# Side-chain swaps in a minibinder against Sca3

A protein surface built from β-strands and loops poses two chemical problems: its exposed backbone needs hydrogen-bond partners, and its mix of oily and charged side chains needs matching neighbors. Here that surface belongs to the spotted fever group cell surface antigen Sca3. All structures and binding effects below are computed, and none is measured.

Target sequence: MHTSNINYRQFTLYNNLNKSGNDEYGIVRIGAITKYLTIVNNGGPYTIGQDNTHRLKNFIVDGAGDVVVDNTVFTKLLSMNSTEQVTFNQALDLGAGGNILFRADGELIVNGVTGSVTTSANNQGTLTIQSGNVNGTIGANGSSLKLINIGAKTPLRS

Starting minibinder: MSLRELVDRHGLRPFRAEGPPGEPTATRDEVYRDPDGRLFLRRTLVLLDADPDAPPTPLGFIEVEI

Co-folded model of the target and the binder:
């Protein structure tokens, strides 16, 4: 996975991504259609969502390729619609009552997470905790993950 | 309000998309309405064909609700 100094399939933020005229709520969707997509900052602290008290309603990761997000994300719900690897390089703090929902059998790679992790079907999705703390619940009856990994993992890239 | 004004107002202009080195890429902006009726500004990174009449190949996208 390339996360710096390489201009591949990349979107570089020069401002926060949020719904115009509404700092608290909105939906952002991203997706790699093939291979991969990387979201990064242009030297500033530009975020997906505004801040920890003005979160997106839903941040949706779609598509059929790997995604790497270097930006801090402020969302109440992260929707994992991808069947591929999705990596968040910053700690993923959805706050109290925040939720990560797997809607497909993809892999979420995190470096710290706060919030509940659930799935739309049993035995769905892989959560890889590469580093950092886990604060919240993982899985529930009727909402189990397929696999939970703890420890560093080398991303694959094609 | 024009598509250009929507793009400028909703922040899609303040990010840059870059494709694989040495390949001809561009961005395409559009207004997209999802099945629930919400409007989004969508920026797609595309790979251009050597034939200017051939449709470009989408590589990835960002959508922001408006």
């Amino acid at each position: 996975m390339h996360t710096s100094n390489i201009n591949y399939r990349q979107f570089t933020l020069y401002n926060n991504l949020n719904k115009s005229g509404n700092d608290e709520y909105g939906i952002v969707r991203i997706g790699a259609i093939t291979k991969y997509l990387t979201i990064v900052n242009n030297g500033g602290p530009y975020t997906i969502g505004q801040d920890n008290t003005h979160r997106l309603k839903n941040f949706i990761v779609d598509g059929a390729g790997d995604v790497v997000v270097d930006n801090t994300v402020f969302t109440k719900l992260l929707s994992m619609n991808s069947t591929e690897q999705v990596t968040f390089n910053q700690a993923l703090d959805l706050g109290a009552g925040g939720n990560i929902l797997f809607r497909a059998d993809g892999e979420l790679i995190v470096n710290g997470v706060t919030g509940s992790v659930t799935t739309s079907a049993n035995n769905q999705g892989t959560l890889t905790i590469q580093s950092g703390n886990v604060n919240g619940t993982i899985g529930a009856n009727g909402s189990s993950l397929k696999l939970i990994n703890i420890g560093a993992k080398t991303p694959l890239r094609s | 309000m024009s598509l250009r004004e929507l793009v400028d107002r909703h922040g899609l202009r303040p990010f840059r998309a870059e494709g694989p080195p040495g390949e001809p890429t561009a961005t395409r902006d559009e207004v997209y309405r999802d099945p629930d009726g919400r409007l989004f500004l969508r920026r797609t990174l595309v790979l251009l064909d050597a034939d200017p009449d051939a449709p470009p190949t989408p590589l990835g996208f960002i959508e922001v609700e408006i």

In the starting model, binder strand 1 pairs with the target backbone at Q10 and T12, while binder strand 4 runs along target I27 to I33. Every swap is in the binder.

## 1. E18I+R43L+L59V

With the starting design as the baseline, E18I+R43L+L59V leaves predicted affinity about level. Binder V59 still packs against target R9 and bonds to the I33 backbone, so a shorter side chain seems adequate. Binder I18 loses the backbone bond to target Q10, and L43 only grazes target F11. The swaps are not kept.

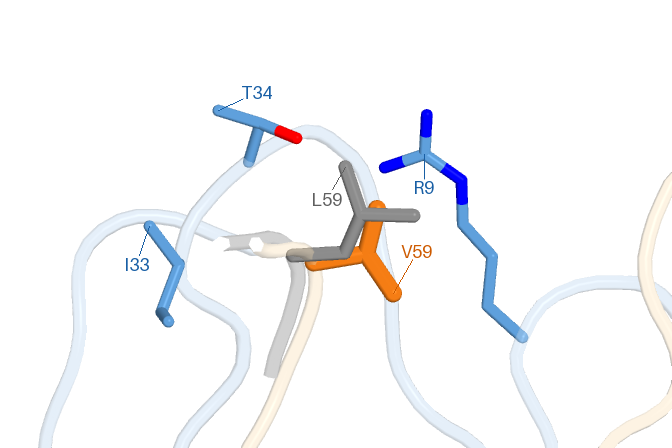
L59V beside target R9, I33 and T34, with the old side chain gray, the new one orange and target residues blue. Only one of the repeated predictions is pictured each time, with dashes for its possible hydrogen bonds; a bond that most other predictions lack is treated as absent in the text.

## 2. F15W+E18N

F15W+E18N probably makes little difference to binding. Binder position 15 gives up target F11, L13 and L17, and position 18 releases Q10. New hydrogen bonds from the binder helix to target N18 and S20 may compensate. The starting design stays.

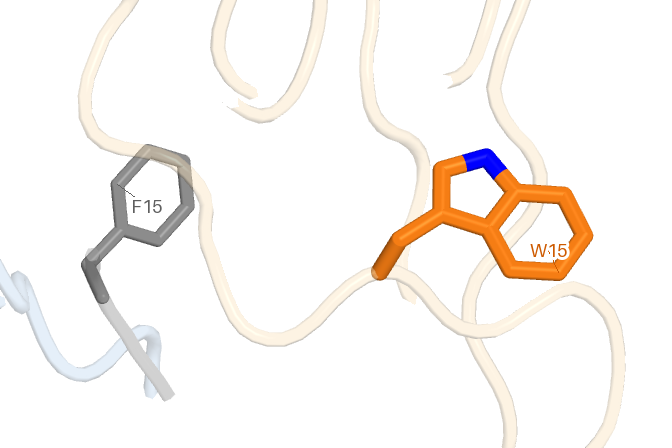
F15W, with the old binder overlaid on the new pose and no target residue near enough to draw.

## 3. R9K+F15Y

The complex bearing R9K+F15Y is likely about as tight as the starting one. Binder position 9 remains marginal, while Y15 leaves the hydrophobic target residues for Q10. The original phenylalanine contacts thus appear dispensable. Neither swap is retained.

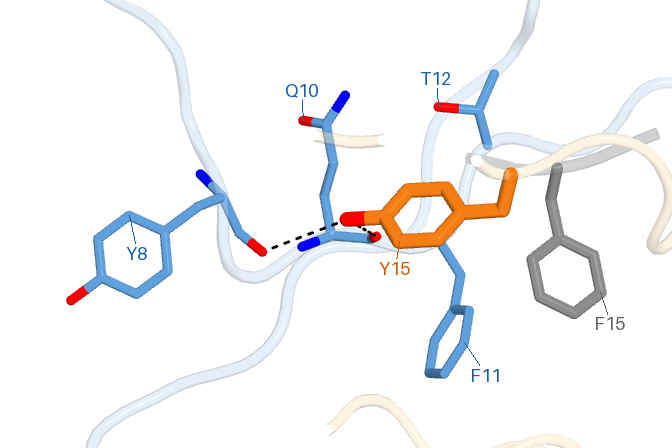
F15Y near target Y8, Q10, F11 and T12, with the old binder overlaid on the new pose.

## 4. P20D+G60F

Swapping in P20D+G60F is predicted to give a stronger binder. Binder G60 only skims the target, whereas F60 lies against target R9, Q10, F11 and L37, plausibly filling space that glycine leaves empty. Binder D20 trades packing on target R9 for a hydrogen bond to Y36, and binder E23 gains a salt bridge to target R9. Either swap could be responsible, and both carry forward.

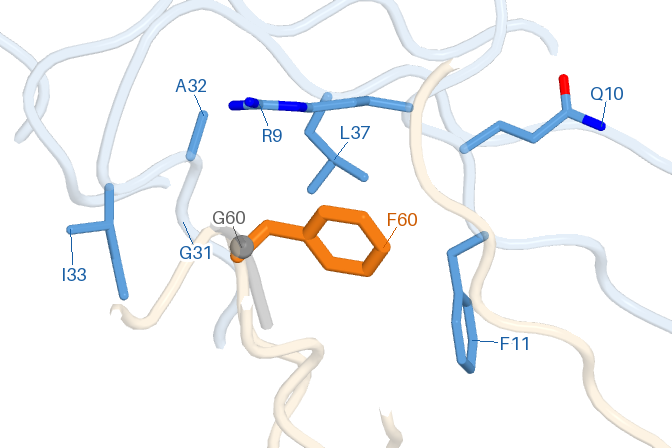
G60F among target R9, Q10, F11, I33 and L37.

## 5. G19I+P58I+I62W

Against the new best design so far, G19I+P58I+I62W sharply lowers predicted affinity. Binder I19 reaches target R9 and position 58 holds I33, but W62 keeps only I30 and loses F11. Binder strand 1 also sheds contacts. An oversized indole or the loss of a flexible loop glycine could be the cause.

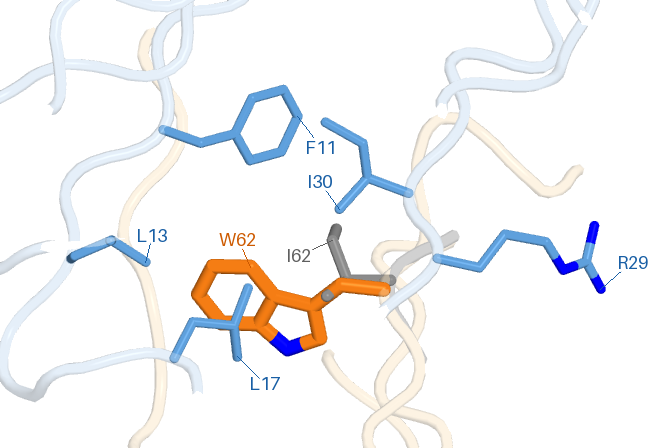
I62W near target F11, L13, L17, R29 and I30.

## 6. F15L+F60M+F61V

F15L+F60M+F61V probably leaves binding much as it is. Binder M60 touches the same four target residues as phenylalanine, suggesting that nonpolar bulk matters more than aromaticity. Binder V61 loses target R29, I30 and I33 but preserves the backbone bond to G31, and L15 retains target F11, L13 and L17. The swaps are not adopted.

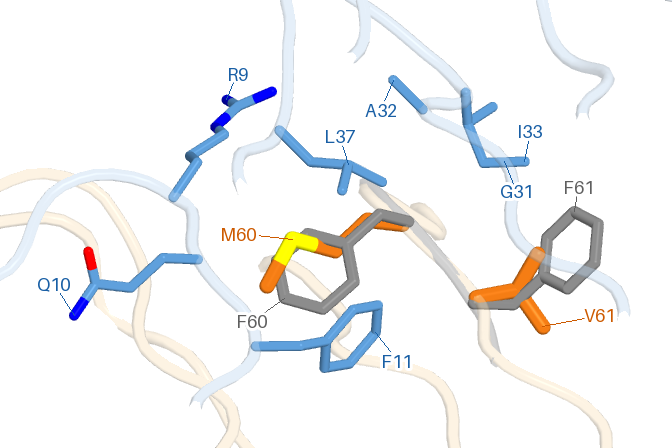
F60M+F61V near target R9, F11, G31, I33 and L37.

## 7. E18S+G19A

With E18S+G19A, the complex is likely looser than with the best design so far. Binder S18 keeps its backbone bond to target Q10 but loses glutamate's additional hydrogen bond, and A19 hardly meets the target. Binder F15 and R16 lose packing, which new salt bridges to target K35 apparently fail to offset.

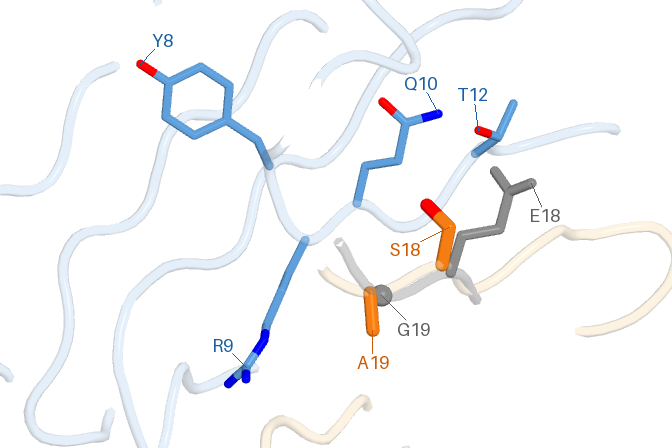
E18S+G19A beside target Y8, R9, Q10 and T12.

## 8. L12V+R42D+I62K

Swapping in L12V+R42D+I62K is expected to make a far weaker binder, and no reliable pose emerges. Binder L12 had little target contact, and R42D should relieve repulsion from target R29. I62K is the likeliest culprit, since it puts a charge where isoleucine meets the nonpolar target F11 and I30.

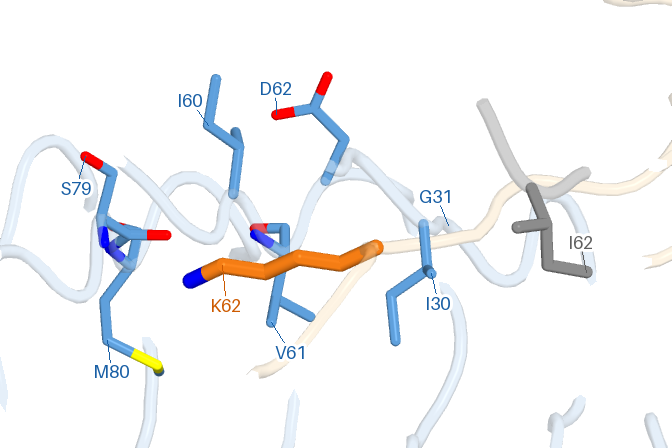
I62K overlaid on the earlier design's pose, near target I30, G31, I60, V61 and D62.

## 9. G19Q

Relative to the best design so far, G19Q lowers predicted affinity. The glutamine only brushes target Y8, while binder E18 loses a hydrogen bond and F60 its packing, both with target Q10. This single swap suggests that the loop needs glycine's backbone freedom, consistent with the alanine and isoleucine candidates.

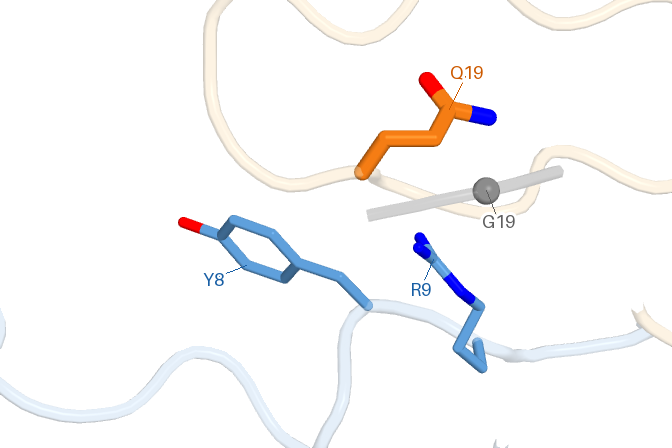
G19Q beside target Y8 and R9.

## 10. L59A+E63R

L59A+E63R probably impairs binding severely, leaving no dependable pose. Binder E63 forms a salt bridge with target R29, so arginine would turn attraction into repulsion. Alanine also removes most of the binder side chain that packs on target R9. The two effects cannot be separated.

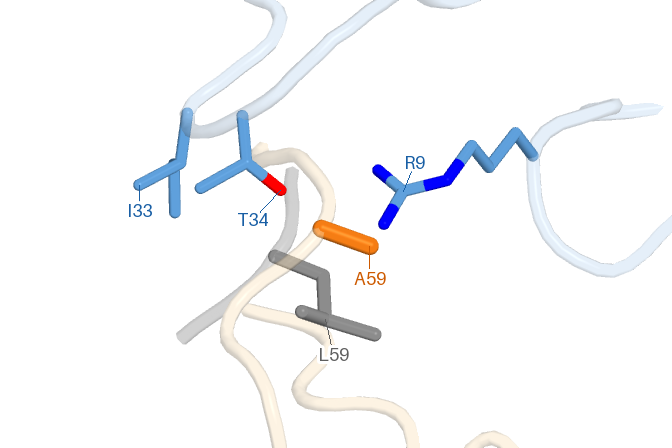
L59A near target R9, I33 and T34.

## 11. E18S+D29Y+R43M

The complex bearing E18S+D29Y+R43M is likely tighter than with the best design so far. Binder M43 packs against target F11, which arginine only grazed, and a flexible nonpolar chain plausibly suits that ring. Binder S18 and Y29 make no lasting target contact. The pose also shifts, bringing the binder helix into hydrogen bonds with target N15 and S20 while binder F15 leaves target F11 and L13. No single swap can take the credit, and all three carry forward.

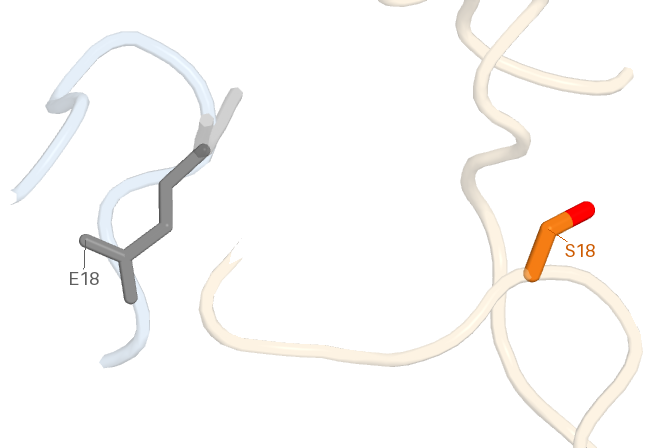
E18S, with the old binder overlaid on the new pose and no target residue in drawing range.

## 12. R42Q+F60Y+F61L

Swapping in R42Q+F60Y+F61L is predicted to weaken the binder greatly, with no trustworthy pose. Binder position 61 has already tolerated valine, and Q42 removes a like charge near target R29. Suspicion therefore falls on binder Y60, whose hydroxyl may be buried without a partner near target F11 and L37.

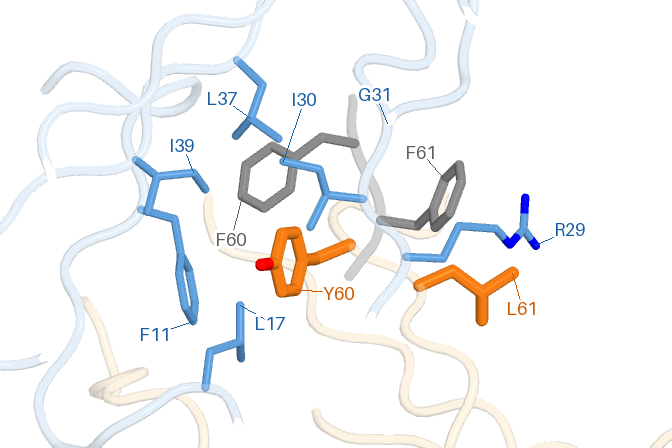
F60Y+F61L overlaid on the earlier design's pose, near target F11, R29, I30, G31 and L37.

## 13. D49S

With the best design so far as the baseline, D49S raises predicted affinity. Neither residue at this binder loop position holds a target contact. Elsewhere, binder P14 gains packing on target F11 and binder F15 a backbone bond to T12, while some bonds around the helix disappear. The contacts do not explain how the swap acts. It carries forward.

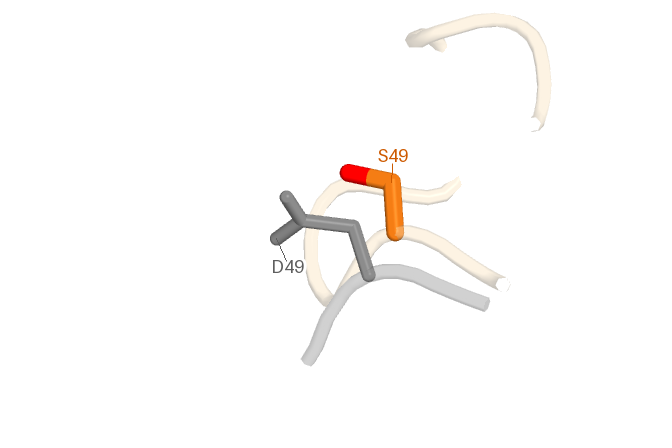
D49S, with no target residue close enough to draw.

## 14. D8G+G11L+R16L

D8G+G11L+R16L probably harms binding greatly. Binder position 8 loses its backbone bond to target N15, and L16 keeps the bond to T12 but drops Q10. Binder L11 hardly touches the target, while neighboring H10 and L12 release target L17 to K19. Putting glycine in the helix and removing it from the following loop may distort this segment.

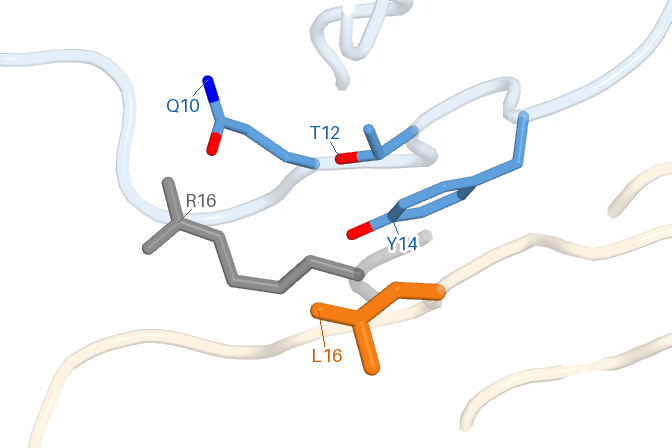
R16L beside target Q10, T12 and Y14.

## 15. I62R+E63S

The complex with I62R+E63S is likely far looser than with the best design so far, and its pose is unresolved. Binder I62 sits among target F11, L17, I30 and I39, an oily patch that should suit arginine no better than lysine. Binder S63 also cannot form the salt bridge to target R29.

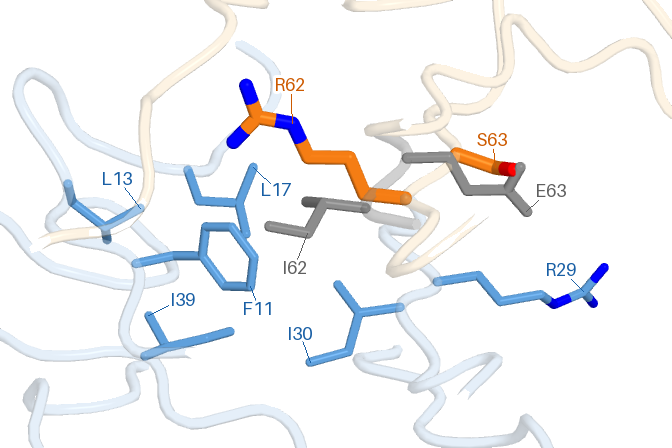
I62R+E63S near target F11, L17, R29, I30 and I39.

## 16. G19W+V64M

Swapping in G19W+V64M is expected to leave a much weaker binder. Binder W19 finds no stable partner and again removes the loop glycine. Binder M64 trades target V28 for L17, and the helix loses its hold on target N15, N18 and K19. Either swap may contribute.

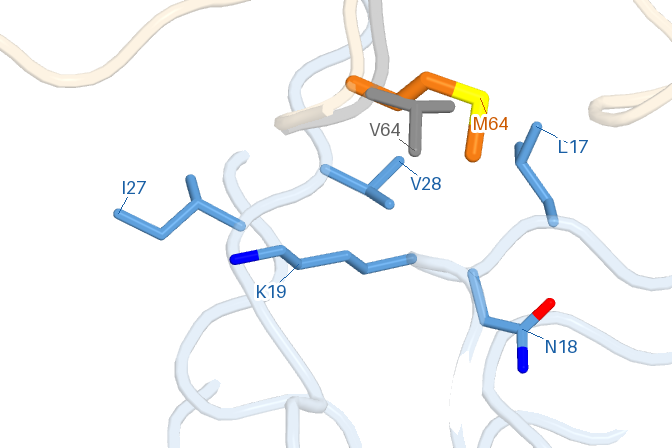
V64M near target L17, N18, K19, I27 and V28.

## The final design and what the target favors

Candidate 13 is the best overall, carrying E18S+P20D+D29Y+R43M+D49S+G60F. Its modelled interface is confident, and it is predicted to bind far better than the start.

Final sequence: MSLRELVDRHGLRPFRASGDPGEPTATRYEVYRDPDGRLFLRMTLVLLSADPDAPPTPLFFIEVEI

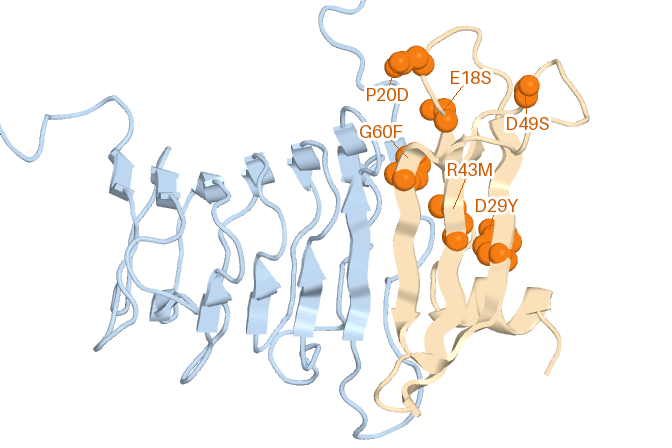
The final complex, with the target pale blue, the binder pale orange and the changed side chains as orange spheres.

The predictions favor a binder whose strand 4 pairs with the target backbone from I27 to T34 and covers the hydrophobic patch around target F11. That means phenylalanine or methionine at binder position 60, isoleucine at 62 and possibly methionine at 43. Acidic residues suit the basic rim: binder E63 meets target R29, E65 meets K19, D20 meets R9 and K35, and E23 meets R9. Binder positions 15, 18 and 61 appear more permissive, and serine is preferred to aspartate at 49.

The predictions disfavor replacing binder G19. Charge or tryptophan at binder position 62, tyrosine at 60, loss of the acid at 63 and changes to the glycine pattern around the helix end also look best avoided, although each was tested only alongside other swaps.